# Fitting a nanobody to a DUF2288 protein

The starting design was a nanobody modelled against a mostly helical face of a DUF2288 domain-containing protein from Pseudomonadota.

Target: MSSGLNNTEDKKSEVSHHKLNLETSKTPWRELLPFFAKGTVIYVSSNLDLIDVAHQLSIDNEEKIKEWMKKKYVEKVSDELAKAWHKNNMIVWAVVIKPWILVQPTNNRP

Starting nanobody: QVQLQESGGGLVQAGGSLRLSCAASGNIDSILFIGWYRQAPGKEREFVAAILDDGYAFYADSVKGRFTISRDNAKNTVYLQMNSLKPEDTAVYYCASGGGDYWGQGTQVTVSS

The two are predicted to dock like this:
Amino acid sequence: MSSGLNNTEDKKSEVSHHKLNLETSKTPWRELLPFFAKGTVIYVSSNLDLIDVAHQLSIDNEEKIKEWMKKKYVEKVSDELAKAWHKNNMIVWAVVIKPWILVQPTNNRP
Amino acid sequence: QVQLQESGGGLVQAGGSLRLSCAASGNIDSILFIGWYRQAPGKEREFVAAILDDGYAFYADSVKGRFTISRDNAKNTVYLQMNSLKPEDTAVYYCASGGGDYWGQGTQVTVSS
């Protein structure tokens, strides 16, 4: 019997992985500046799958989020990175998990 | 490193105006923008307005139409013109970098009814 076939704890009180994927959008970084200014934009490293991170945040998996933050895979967007993205007119993948917006740079024409 | 110093706070009647200044020095080319934030007693700090070095500006909804942010690049100074002030605008106002790495000491603005 497969242990991962029907993991109800991963689906408890949260939006499904499929719904999160549909709600992820390519967004010009410039449009996110007001949210960046409010401190609600979270950088997600290319080492992680953005939808997986959004899912864990949506179910309040504090242990996993803290682990990723300790490793710097999840952190606030720095002044330097924000400036570089602005200068280059970057497009980012963005997904909203209120009050947060998770962002990951696009890797040029996915 | 970046240093930010606010000035221009004070006591003003509701409906009045006040202009805040933020003098910036140091490696200011390392930050995307300078913004204004405010914190009222017992409340969390909130964003007010920000301006980039090219003049692009954006505002919190609560201050749109009443506050105007501007900058003088020759003086490395950012200004916040606050018009039609309300008692709920009472707070300590801080200038800060967009990433939050650099903050001024704050200036008190008090709007009396």

Numbering is sequential along each chain. Binder Phe33, Tyr37, Phe47 and Phe58 surrounded target Ala37. Among the binding loops, CDR1 reached target Lys83, CDR2 covered target Leu33, and CDR3 met target Lys76 and Asp79. All structures were predicted, and each outcome came from comparing computed interfaces, without measurement.

## Step 1

Binder Phe33 to Pro and Asp101 to Asn came first. The phenylalanine had touched target Phe36 and Ala37, and the aspartate had paired with target Lys76. Predicted binding went down. Proline kept only target Phe36 and the salt bridge vanished; either loss could have contributed.

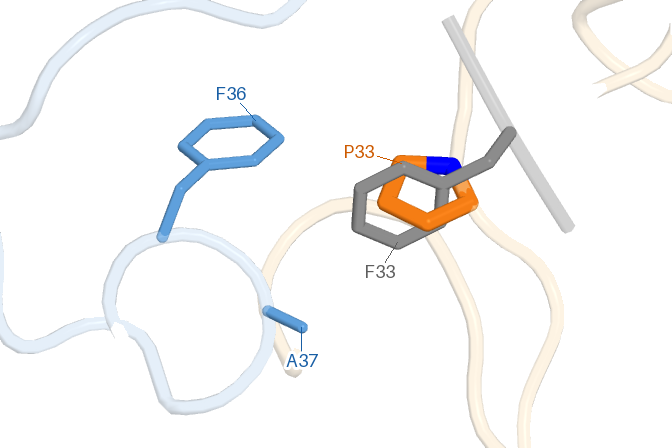
Phe33 to Pro beside target Phe36 and Ala37, with the old side chain gray, the new orange and the target blue. Throughout, dashed lines are the polar contacts of just the one model drawn; the text goes by what most predictions agree on, which may be fewer bonds.

## Step 2

Leu32 to Arg, Leu52 to Lys and Tyr56 to Arg replaced side chains that together covered target Leu33, Ala82, Lys83 and His86. Modelled binding was greatly diminished. No reliable pose emerged, though added positive charge plausibly suited neither target Leu33 nor Lys83.

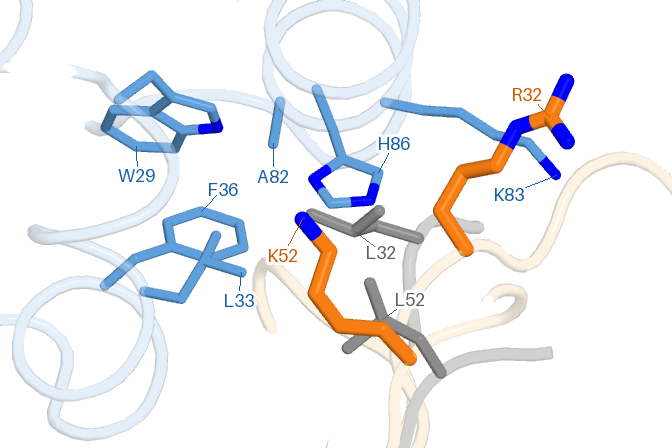
Leu32 to Arg and Leu52 to Lys, laid onto the earlier pose near target Leu33, Lys83 and His86.

## Step 3

Phe58 to Gln removed a ring resting on target Leu33, Pro34 and Ala37, while Asp101 to Glu lengthened the partner of target Lys76. The swaps were predicted to make the nanobody bind worse. In a shifted pose, glutamine retained only target Pro34 and glutamate found no steady partner, suggesting that conserving charge did not conserve fit.

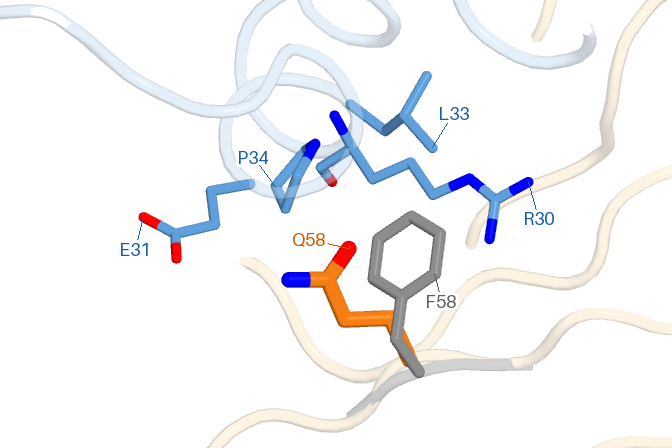
Phe58 to Gln near target Leu33 and Pro34, with the old binder laid onto the new pose.

## Step 4

Ile31 to Leu altered a contact with target Asp79 and Lys83, and Phe58 to Asp replaced the ring over target Leu33, Pro34 and Ala37. In the model, this looked like a step backward. Aspartate only grazed target Pro34, probably a poor match for that nonpolar patch. Polar links to target Lys83 and Lys76 also disappeared.

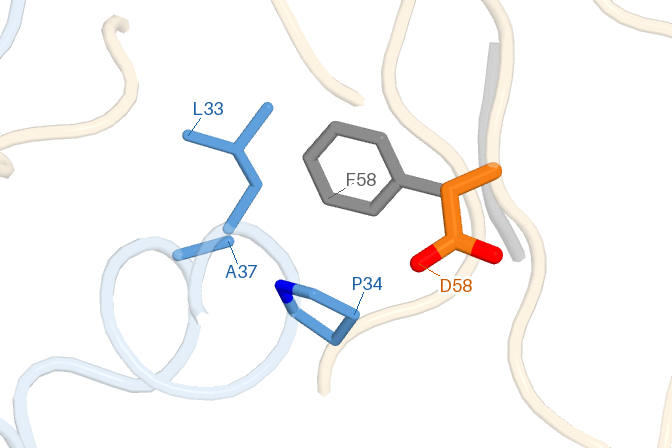
Phe58 to Asp beside target Leu33, Pro34 and Ala37.

## Step 5

Ser30 to Tyr accompanied Phe33 to Leu. The serine had brushed target Asp79, Glu80 and Lys83; the phenylalanine had lain against target Phe36 and Ala37. Afterward, predicted affinity was higher, and this variant replaced the start as the working design. Tyrosine reached target Glu80, while leucine kept both of the ring's partners. Either the added contact or the reduced bulk may have helped.

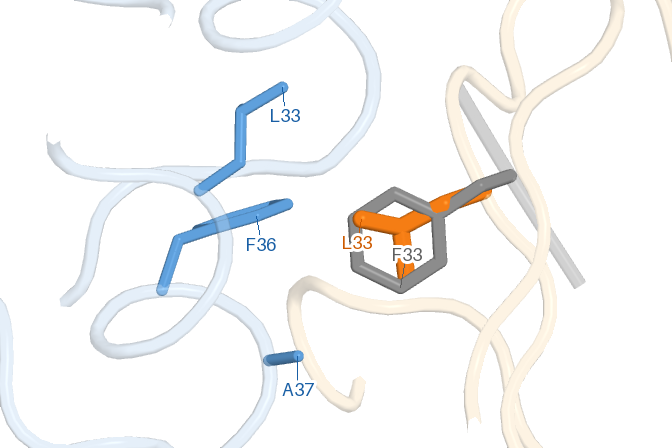
Binder Phe33 to Leu beside target Leu33, Phe36 and Ala37.

## Step 6

Binder Leu32 to Asp, Leu33 to Tyr and Gly100 to Leu came together. The first leucine had touched target Ala82, Lys83 and His86, the second target Phe36 and Ala37; the glycine had skimmed target Asp79. The prediction was that binding weakened sharply. Aspartate paired with target Lys83, but the pose shifted and several CDR1 contacts disappeared, apparently outweighing the new salt bridge.

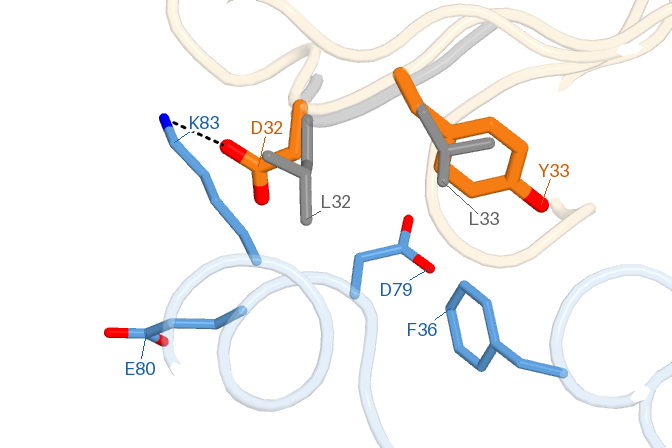
Binder Leu32 to Asp and Leu33 to Tyr near target Phe36, Asp79 and Lys83, with the old binder laid onto the new pose.

## Step 7

Leu32 to Tyr changed the contact with target Ala82, Lys83 and His86. Gly99 to Gln added a side chain where the backbone had hydrogen-bonded to target Lys76 and Asp79. Predicted binding went up, and both swaps entered the working design.

The pose shifted, and both new side chains reached target Phe36. Tyrosine also lay against target Asp79, Ala82 and Lys83, while glutamine hydrogen-bonded to target Asp79 and the backbone of target Val77. These gains probably outweighed the contacts lost by binder residues 29 to 31.

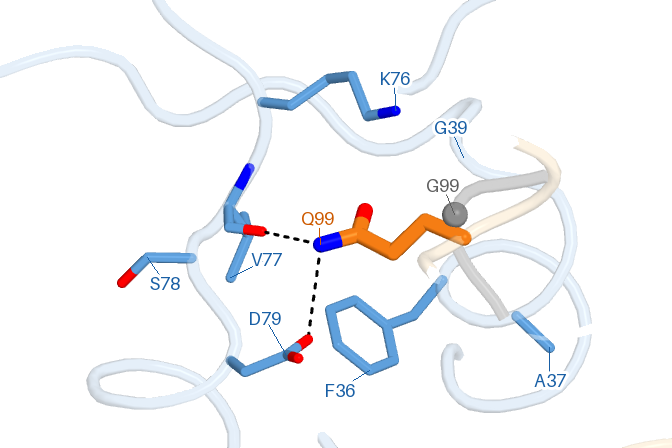
Gly99 to Gln near target Phe36, Val77 and Asp79, with the old binder laid onto the new pose.

## Step 8

Tyr32 to Asp and Gln99 to Asp replaced two neighbours of target Phe36 and Asp79, while Tyr56 to Ile replaced a ring on target Arg30, Leu33 and His86. Computed binding was severely diminished. No dependable pose remained to explain this, although repulsion from target Asp79 was a plausible cause.

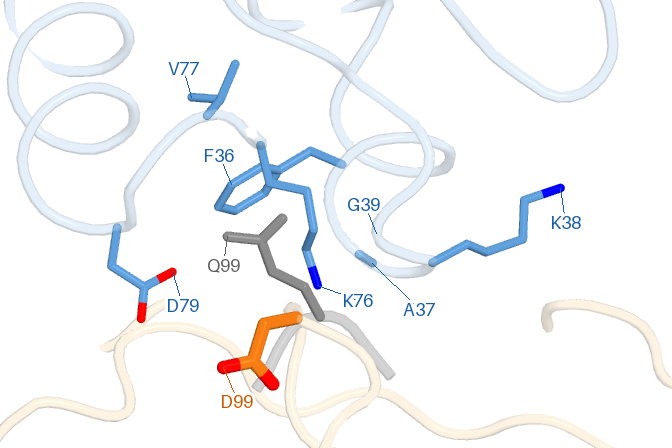
Gln99 to Asp, laid onto the earlier pose near target Phe36, Lys76 and Asp79.

## Step 9

Tyr56 to Arg altered the contact with target Arg30, Leu33 and His86, and Gly98 to Leu enlarged a residue just grazing target Lys76. The pair made the modelled nanobody bind far worse. Its placement became uncertain; arginine may have repelled target Arg30, or leucine may have strained CDR3.

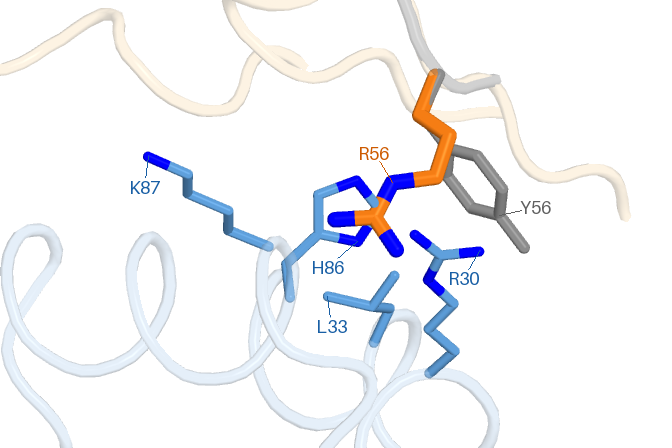
Tyr56 to Arg, laid onto the earlier pose near target Arg30, Leu33 and His86.

## Step 10

Phe58 to Lys accompanied Gln99 to Tyr. The phenylalanine had covered target Leu33 and Pro34; the glutamine had engaged target Phe36, Lys76, Val77 and Asp79. The prediction looked like a large setback. Tyrosine made extensive contacts, but lysine left target Leu33, and binder Tyr37 lost its hydrogen bond to target Ala37. Those losses may have dominated.

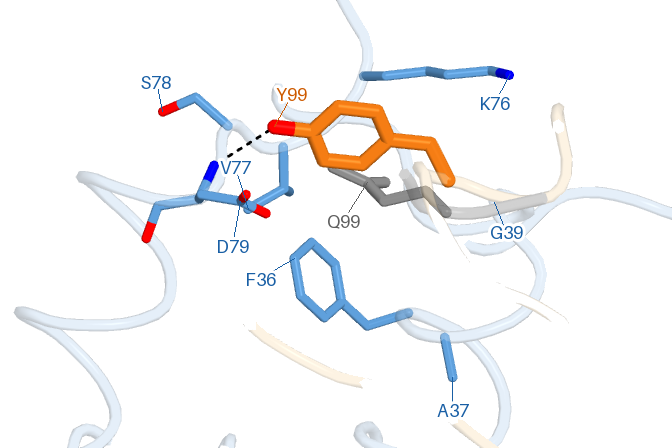
Gln99 to Tyr beside target Phe36, Gly39, Lys76 and Asp79.

## Step 11

Binder Ile31 to Leu, Leu33 to Val and Gly100 to Thr were combined. The isoleucine had lacked a steady partner, the leucine had touched target Phe36 and Ala37, and the glycine had brushed target Ala37. After these swaps, expected affinity was higher, and all three joined the working design.

Valine preserved its predecessor's contacts, and binder Leu31 remained unengaged. Threonine nestled against target Lys38 and hydrogen-bonded to its backbone, a likely contribution that was never tested alone.

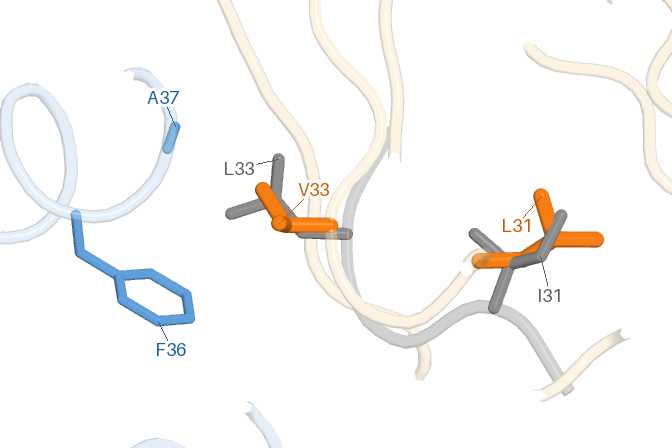
Binder Leu33 to Val and Ile31 to Leu, with target Phe36 and Ala37.

## Step 12

Tyr32 to Asp removed the ring on target Phe36, Asp79 and Lys83, and Thr100 to Gly removed a partner of target Lys38. The model suggested much weaker binding. Aspartate paired with target Lys83 but sat near the like-charged target Asp79, while glycine lost threonine's hydrogen bond. Both swaps could have hurt.

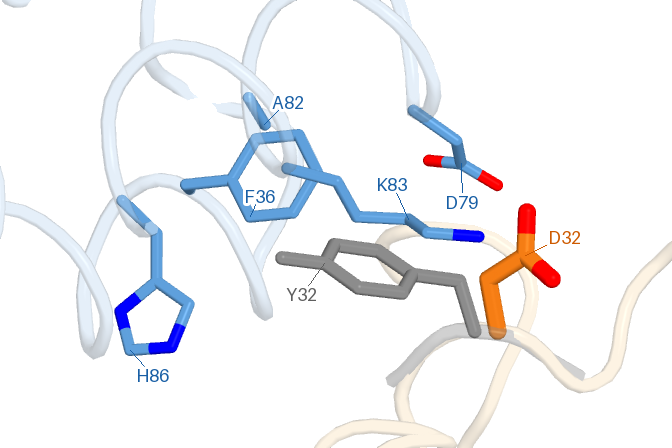
Tyr32 to Asp beside target Phe36, Asp79 and Lys83.

## Step 13

Tyr32 to Asn came with Val33 to Leu. Both old residues had touched target Phe36, with tyrosine also on target Asp79 and Lys83, and valine on target Ala37. Predicted binding went down steeply. Asparagine held only target Lys83, leucine held only target Phe36, and binder Thr100 released target Lys38. Since leucine had been tolerated earlier, the missing ring was the likelier cause.

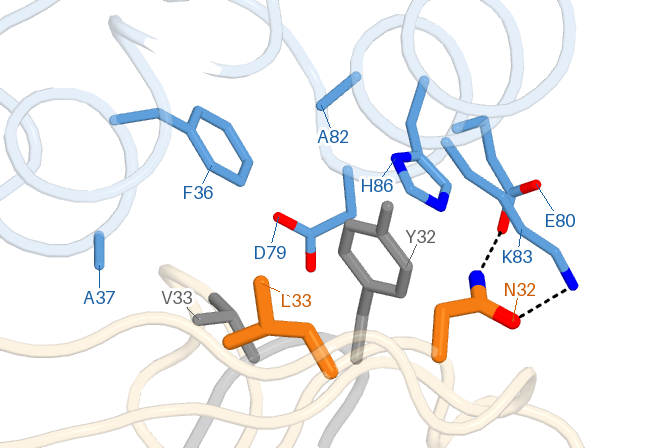
Tyr32 to Asn and Val33 to Leu near target Phe36, Ala37 and Lys83.

## Step 14

Val33 to Ile enlarged a contact with target Phe36 and Ala37, while Ala50 to Gly trimmed a residue scarcely reaching target Ala37. Modelled binding was roughly preserved, and the working design stood. Isoleucine kept both partners and glycine had none, so apparently little of importance changed.

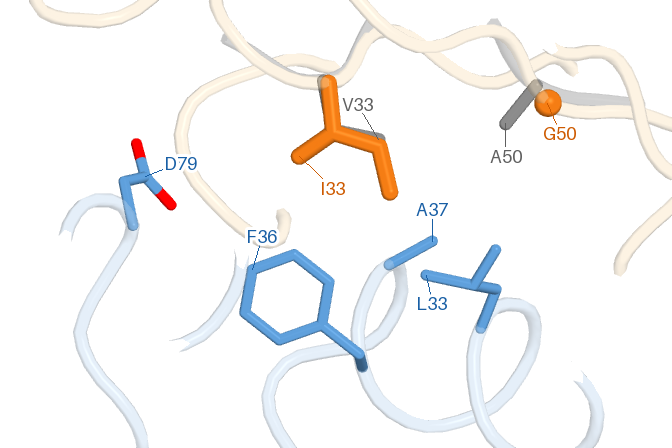
Val33 to Ile and Ala50 to Gly near target Phe36 and Ala37.

## Step 15

Tyr32 to Asp was paired with Tyr56 to Phe. The first ring had touched target Phe36, Asp79 and Lys83, the second target Arg30, Leu33 and His86. The nanobody was predicted to bind far worse. Phenylalanine lost target Arg30, and aspartate retained only target Lys83. A salt bridge again seemed a poor substitute for broad packing.

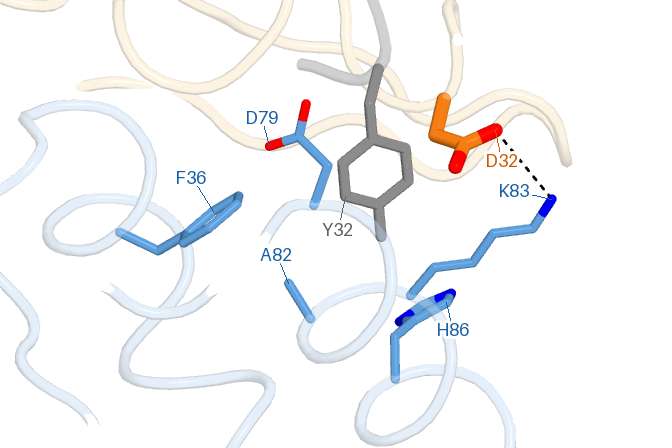
Tyr32 to Asp among target Phe36, Asp79 and Lys83.

## Step 16

Asp53 to Val and Asp101 to Ser replaced the salt-bridge partners of target Lys83 and Lys76, respectively. Phe58 to Trp enlarged the ring on target Leu33, Pro34 and Ala37. The computed result looked like a step backward. Tryptophan kept those contacts, so the lost salt bridges were plausible causes, though framework contacts with target Pro34 and Ala37 also disappeared.

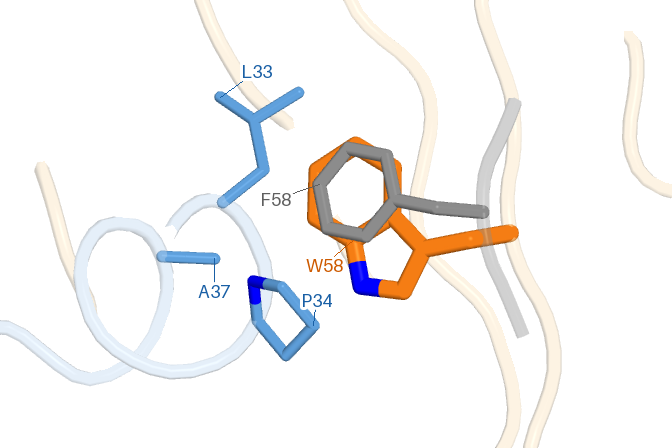
Phe58 to Trp beside target Leu33, Pro34 and Ala37.

## What the target favored

The best design came from step 11 and was predicted to bind far better than the start, with a confidently modelled interface. It carried Ser30 to Tyr, Ile31 to Leu, Leu32 to Tyr, Phe33 to Val, Gly99 to Gln and Gly100 to Thr.

Final nanobody: QVQLQESGGGLVQAGGSLRLSCAASGNIDYLYVIGWYRQAPGKEREFVAAILDDGYAFYADSVKGRFTISRDNAKNTVYLQMNSLKPEDTAVYYCASGQTDYWGQGTQVTVSS

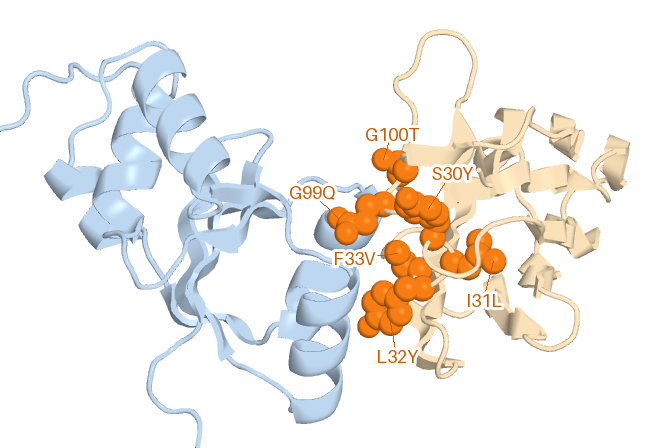
The final complex, with the target pale blue, the binder pale orange and side chains changed from the start as orange spheres.

Because swaps always came in groups, individual preferences remained inferences. The predictions favored surrounding target Phe36 with tyrosine at binder position 32, an aliphatic residue such as valine or isoleucine at 33, and glutamine at 99. They favored keeping binder Leu52, Tyr56 and Phe58 over target Leu33. Hydrogen bonds from binder Tyr37, Gln99 and Thr100 to the target backbone, and from binder Asp54 to target His86, supported this packing, as did salt bridges from binder Asp53 and Asp101 to the target's lysines.

The predictions disfavored variants with small polar or charged residues at binder position 32, proline or tyrosine at 33, positive charge at 52 or 56, polar or charged residues at 58, or any tested replacement of Asp101. Overall, they favored new polar contacts when the nonpolar packing was kept as well.